# Editing a minibinder against thioredoxin

The target is a thioredoxin from Alphaproteobacteria, one of a family of small proteins that reduce disulfide bonds.

Target sequence: MSTIKTIGDDDFAPLEAQTGDAPLLLIFSATWCGPCKALAPTLEDIADVYTPSVAFARIDIEQAPGLAERFGVRTVPTLVLRRGGQDKLRHVGVLTRTKLAAMLDEACQEPQA

Starting binder, 85 residues: QKEKKEKLRKLSEKELAKIAEIFRKELEKGVSKRTALYLKQFLYIFEDFKSGKYEESAKEMLVDNLAFAPDEELDEIIEDFLRNR

Modelled complex:
């Protein structure tokens, strides 16, 4: 059972408004993406630990082409960490659990204006 | 899937290069958009792997891509390669 909601093109603006000042991790994926499937258990485990301090959303680039274009995503998986309506960090490819946790810990500690 | 990925992890750089060449030829045939996306991504990752940059993570990404091909034709190509290696 996934705790990470998959969103479409029309869902992003309401979701980002709901996250407020919290970091939002966007996870771009596709059903044909083997590495995305390999990363999924790590992401579910991380989401269990970091929700609600970090908001999570999955974006299937086939189902939400507008968001894929908007964020310039051409390779999946791609992780985009947002805060305060801005892209703070982008990672292309798979991350270890340790590096992913470190990235999110840093985002949670970062001063926000 | 674990057993298939274990076989795929045993592929040498030379064997992965052969698969990359097969995939380049498939891309030149004018495949569907989804298939083209898969092939382009695989080839992009293979260049990172071949360069030696991010070799361990790139290898695992290649393995995962081969484990989850987007259509039956590509999956058969991969399976046939594994049977004849």
């Amino acid at each position: 059972m996934s705790t990470i909601k998959t969103i479409g093109d029309d869902d992003f603006a309401p979701l980002e408004a709901q996250t407020g000042d919290a970091p939002l991790l966007l996870i771009f994926s596709a059903t044909w993406c083997g590495p995305c499937k390999a990363l999924a258990p790590t992401l579910e485990d991380i989401a269990d630990v970091y929700t609600p301090s970090v908001a999570f959303a999955r974006i299937d680039i086939e189902q939400a082409p507008g968001l894929a274009e908007r964020f310039g995503v051409r390779t999946v998986p791609t992780l985009v960490l947002r805060r305060g309506g801005q892209d703070k960090l982008r990672h292309v490819g798979v991350l270890t659990r340790t590096k992913l946790a470190a990235m999110l810990d840093e985002a949670c500690q970062e001063p926000q204006a | 899937q674990k057993e298939k990925k274990e076989k795929l992890r045993k592929l040498s750089e030379k064997e992965l290069a052969k698969i990359a060449e097969i995939f380049r030829k498939e891309l030149e045939k004018g495949v569907s958009k989804r298939t083209a996306l898969y092939l382009k991504q695989f080839l992009y990752i293979f260049e990172d792997f071949k360069s030696g940059k991010y070799e361990e993570s790139a290898k695992e990404m290649l393995v995962d891509n081969l484990a989850f091909a987007p259509d039956e034709e590509l999956d058969e190509i991969i399976e046939d390669f594994l049977r004849n290696r």

The site centres on target W32 and the neighbouring helix that carries G34, P35, K37 and A38, with loops contributing E62, T75, V76 and G93. The binder faces it mainly with helices 3 and 4. All structures and effects described here come from computation, and none has been measured in an experiment. Edits are always to the binder, and each variant is compared with the working design, the best one so far.

1. L37I, in helix 3, is predicted to weaken binding. Binder L37 rests against target W32, whereas the variant cannot be placed reliably on the target. Isoleucine branches closer to the backbone, which may suit the helix or the fit against the ring less well.

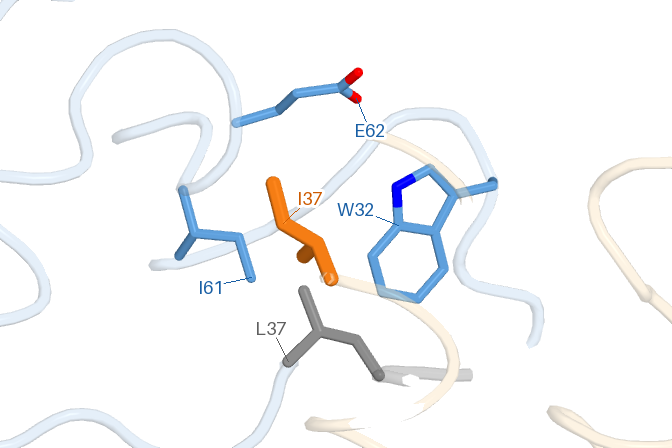
L37I near target W32, I61 and E62, with the old side chain in gray, the new one in orange and target residues in blue. Throughout, dashed lines are the polar contacts of just the one model drawn; some don't hold up in repeat predictions, and the text doesn't count them.

2. With Q41L, also in helix 3, computed binding goes down. Binder Q41 lies against target W32, T75 and V76 and hydrogen-bonds to the V76 backbone. The variant has no dependable bound model, but a leucine side chain cannot make that bond, which plausibly explains the loss.

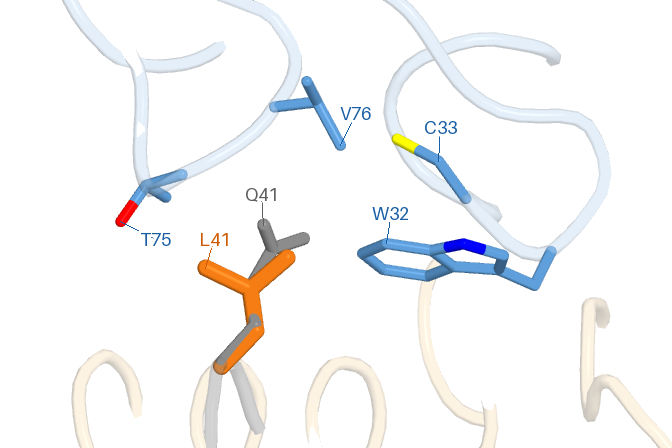
Q41L beside target W32, C33, T75 and V76.

3. R34E/S57Y/M61D/N65Q is disfavored by the calculation. In the working design, R34 hydrogen-bonds to target T31 and touches target E62, M61 meets target G93, N65 meets target P35, and S57 has no lasting contact. The variant's placement is uncertain. An acid near target E62 and a charge replacing methionine are both suspects, though neither is tested alone.

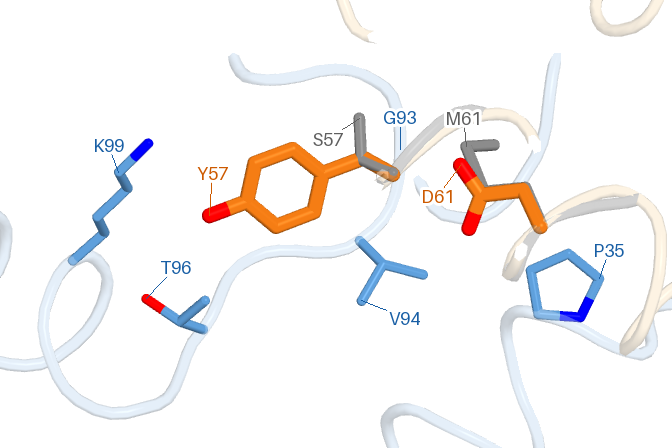
M61D and S57Y with target P35, G93, V94, T96 and K99.

4. Q1N leaves computed binding about the same. Neither amide at the binder's N-terminus holds a contact with the target. Binder R34 picks up a contact with target W32 without evident benefit, and the starting sequence remains the working design.

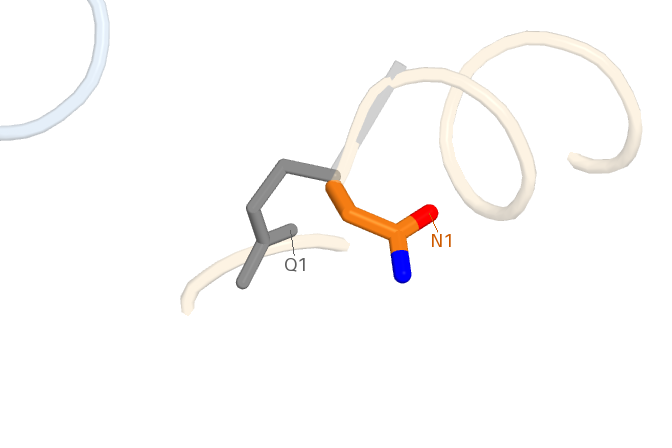
Q1N, with no target residue close enough to draw.

5. F68W, in the loop after helix 4, makes no appreciable difference to predicted binding and is not kept. The larger ring still meets target G34 but exchanges target K37 for A38, while binder Y38 loses touch with target W32. Extra aromatic bulk seems to bring no net gain.

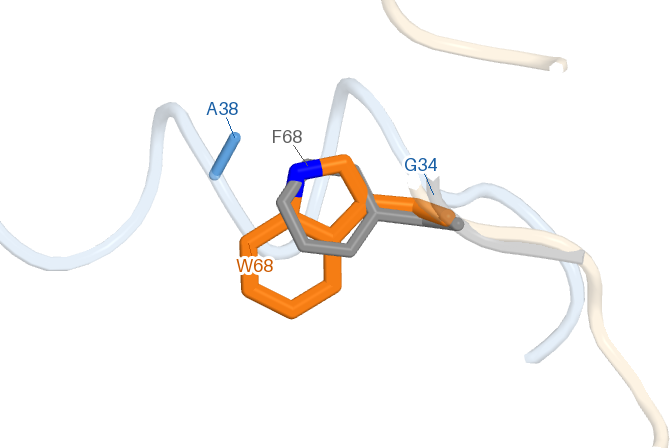
F68W next to target G34 and A38.

6. F68I is predicted to strengthen binding and enters the working design. Isoleucine retains the contacts with target G34 and K37 and also reaches W32. Binder R34 settles against that tryptophan too, giving up its hydrogen bond to target T31. A compact, branched hydrophobe appears to fit this corner better than either aromatic side chain.

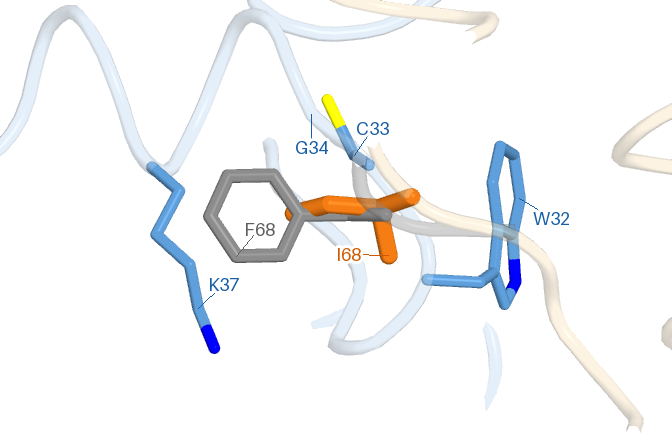
F68I among target W32, C33, G34 and K37.

7. With Q41N, computed binding goes up sharply, and the edit is carried forward. Both amides touch target W32 and hydrogen-bond to the backbone of target V76, but asparagine leans on target T75 where glutamine leans on V76. Being one methylene shorter, it may make the same bond with helix 3 seated more comfortably. The small change in contacts does not fully explain so large a gain.

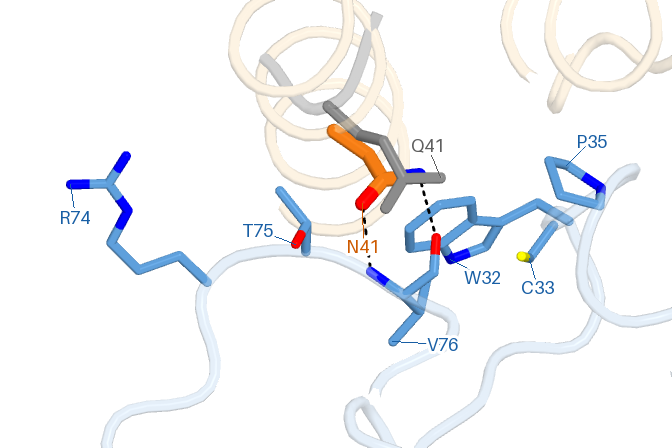
Q41N with target W32, P35, R74, T75 and V76.

8. L37Y/Y38Q/M61I/D64P is strongly disfavored by the calculation. Binder positions 37 and 38 still touch target W32, but the binder shifts and helix 4 loses much of its hold. M61 covers target P35, G93 and V94, whereas I61 only grazes target V92. D64 lies on target G34 and P35, whereas P64 just brushes P35. Binder N65 also leaves target P35, and binder I68 trades target W32 for P35. Proline may distort the helix, although its share of the loss is unknown.

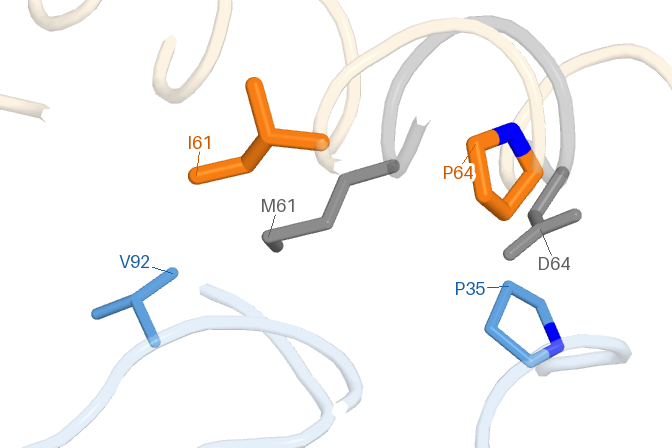
M61I and D64P near target P35 and V92.

9. I68D is predicted to weaken binding. Aspartate forms a salt bridge with target K37, and binder R34 regains its hydrogen bond to target T31, but isoleucine's packing against target W32, G34 and K37 disappears. The new polar contacts apparently do not repay the lost nonpolar ones.

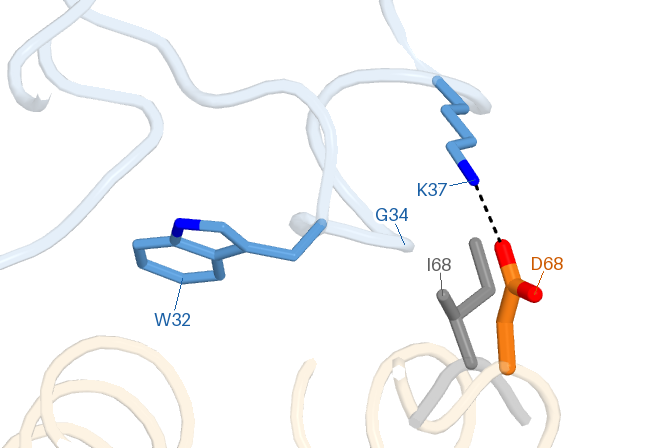
I68D beside target W32, G34 and K37.

10. Computed binding goes down steeply with L43D, in helix 3. Neither residue has a persistent target contact, yet the binder moves: M61 loses target P35 and V94, and D64 loses target G34. A new salt bridge from binder D48 to target R74 does not compensate. L43 may support the binder's own fold, a role a charged side chain would fill poorly.

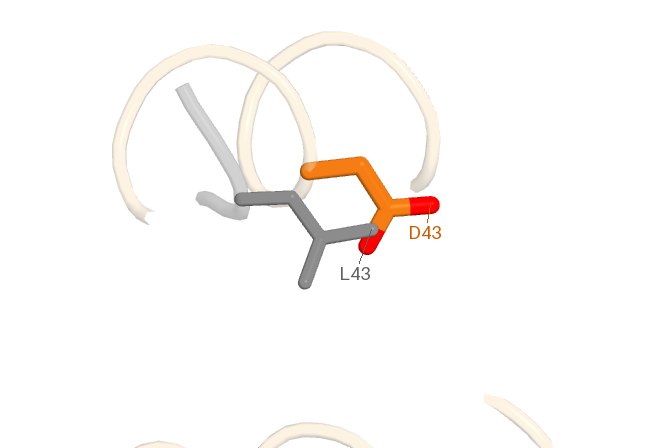
L43D, with no target residue within drawing distance.

11. K7A/Y44D/M61D/N65M is predicted to weaken binding greatly. Binder K7, in helix 1, has no steady partner, but Y44 lies against target R74, M61 against target P35, G93 and V94, and N65 against target P35. No trustworthy complex emerges for the variant. Replacing two large packing side chains with short acids is a likely cost, though the edits cannot be separated.

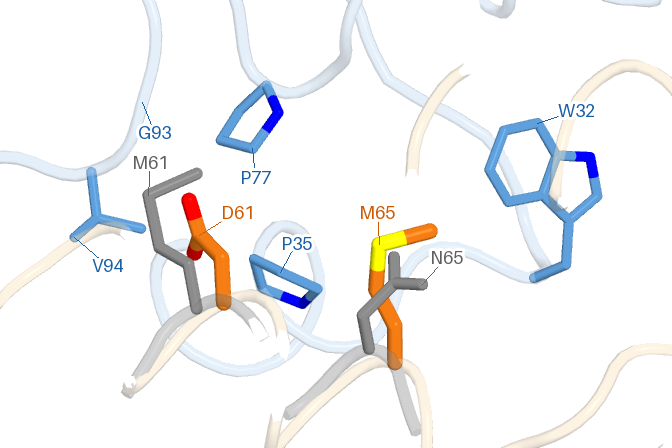
M61D and N65M with target W32, P35, P77, G93 and V94.

12. The calculation strongly disfavors Y38L, in helix 3. Binder Y38 sits against target W32, and with leucine the binder finds no well-defined position. A flat aromatic ring may offer the tryptophan a surface that leucine cannot.

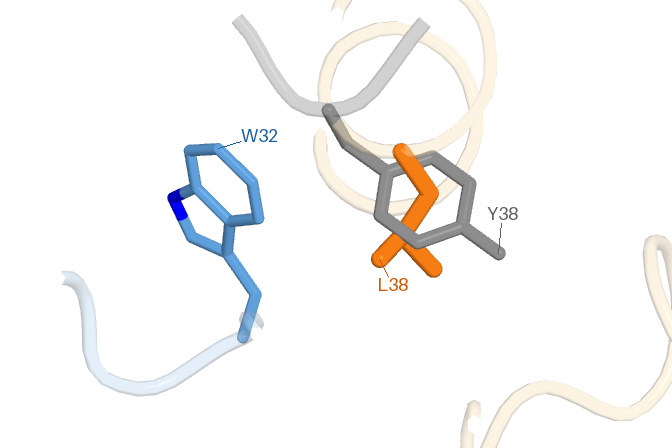
Y38L next to target W32.

13. For R34Q/Y44Q/M61L/D64N, computed binding goes down by a wide margin. Binder R34 touches target W32 and forms a salt bridge with target E62, Y44 meets target R74, and M61 and D64 both cover target P35. The variant's contacts cannot be assigned with confidence. Glutamine supplies neither arginine's charge nor tyrosine's ring, but any of the edits could contribute.

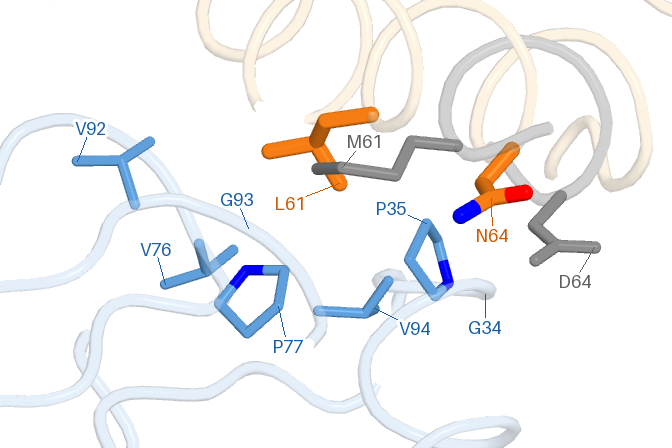
M61L and D64N near target G34, P35, G93 and V94.

14. K33R/Y54L/K59R/E79L is favored by the calculation, and all four edits join the working design. Unlike K33, binder R33 in helix 3 lightly brushes target I61, E62 and P65. Loop residue L54 only grazes target V92, which Y54 contacts more fully. Binder positions 59 and 79, in helices 4 and 5, have no stable target contact before or after. These faint changes do not explain the gain, and no single edit can take the credit.

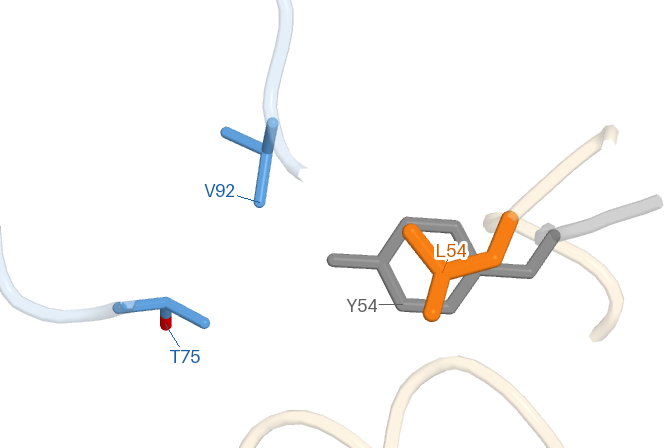
Y54L with target T75 and V92.

15. R33E/R59E/I68F/L79I is predicted to weaken binding. Binder E33 loses arginine's light contacts, and F68 keeps target W32 and K37 but misses G34. Positions 59 and 79 stay out of the interface. The result agrees with the preference for isoleucine in variant 6, though a negative charge near target E62 could also matter.

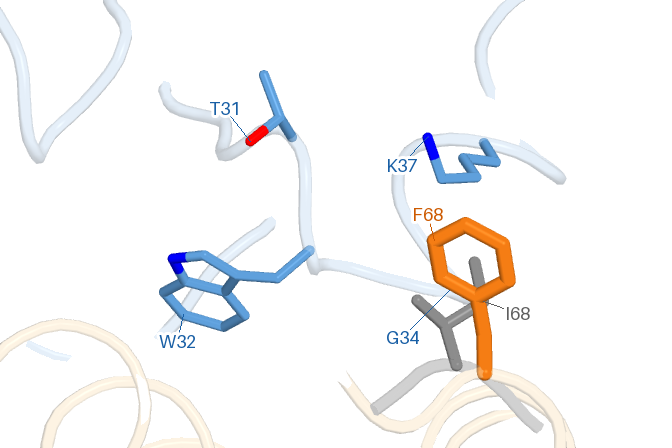
I68F among target T31, W32, G34 and K37.

16. With E56D, computed binding is essentially unchanged, and E56 stays. This binder loop residue forms a salt bridge with target K99 that the shorter aspartate does not maintain. The bridge therefore seems to contribute little, as is common for ion pairs exposed to water.

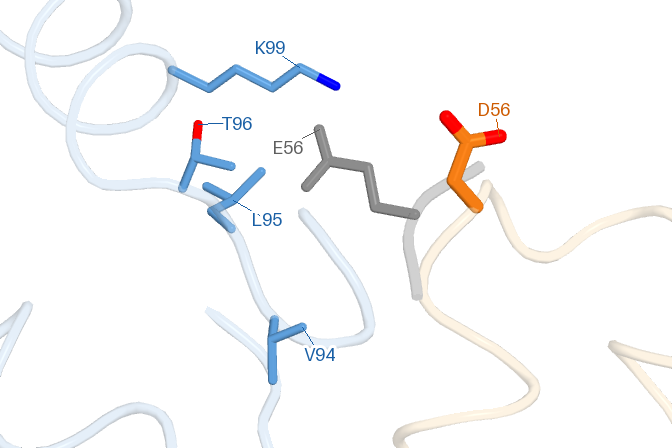
E56D near target V94, L95, T96 and K99.

17. Y38L, now made on the working design from variant 14, is predicted to weaken binding greatly. Here leucine is modelled against target W32, as tyrosine is, and binder Y44 gains a contact with target T75. The contacts alone do not account for the loss, which suggests that the kind of surface meeting W32 matters.

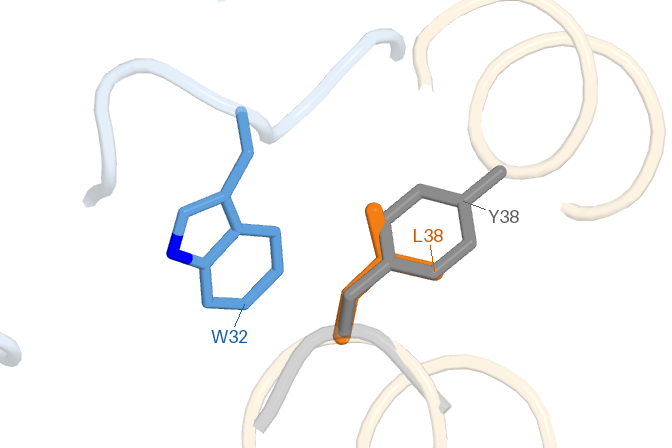
Y38L beside target W32.

18. Y38I sends computed binding far down. Isoleucine still touches target W32, but binder M61 loses target V94 and binder I68 loses target W32 and K37. New contacts from binder Y44 to target T75 and from binder P70 to target W32 do not make up for this. Both aliphatic replacements fare badly, pointing to a need for tyrosine's ring, its reach or its hydroxyl.

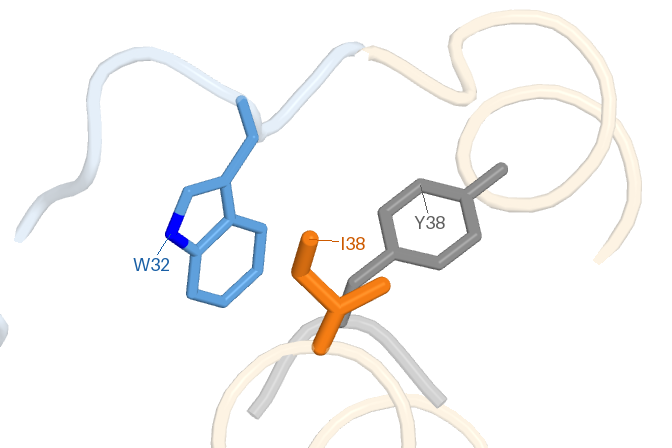
Y38I against target W32.

The best design is variant 14, which carries K33R/Q41N/Y54L/K59R/F68I/E79L relative to the start. It is predicted to bind far more strongly than the starting binder, and its interface is modelled with confidence.

Final sequence: QKEKKEKLRKLSEKELAKIAEIFRKELEKGVSRRTALYLKNFLYIFEDFKSGKLEESAREMLVDNLAIAPDEELDEIILDFLRNR

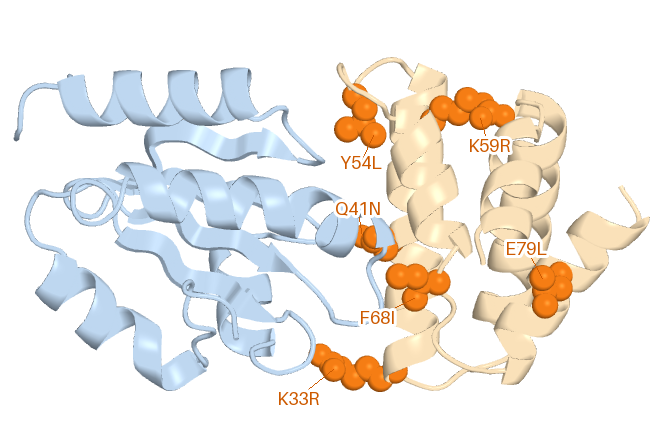
The whole final complex, with the target in pale blue, the binder in pale orange and side chains that differ from the start as orange spheres.

The predictions favor a binder that surrounds target W32 with closely fitting side chains. Single edits support leucine at binder position 37, tyrosine at 38 and a compact hydrophobe, isoleucine, at 68. At 41 they favor a short amide, asparagine, that hydrogen-bonds to the backbone of target V76. Binder R34 completes this group and pairs with target E62.

Alongside it, binder Y44 and I45 cover target R74 and T75, while binder M61, D64 and N65 cover target P35, with the long, nonpolar methionine extending to target G93 and V94. The preferences here and at R34 are less certain, because I45 is never edited and the others change only in combination.

The calculations argue against aliphatic replacements at binder positions 38 and 41, a charge in place of L43, and the combined edits that disturb M61 and its neighbours. They also give little reason to chase salt bridges at the rim: the one to target K99 appears dispensable, and one to target K37 does not replace nonpolar packing.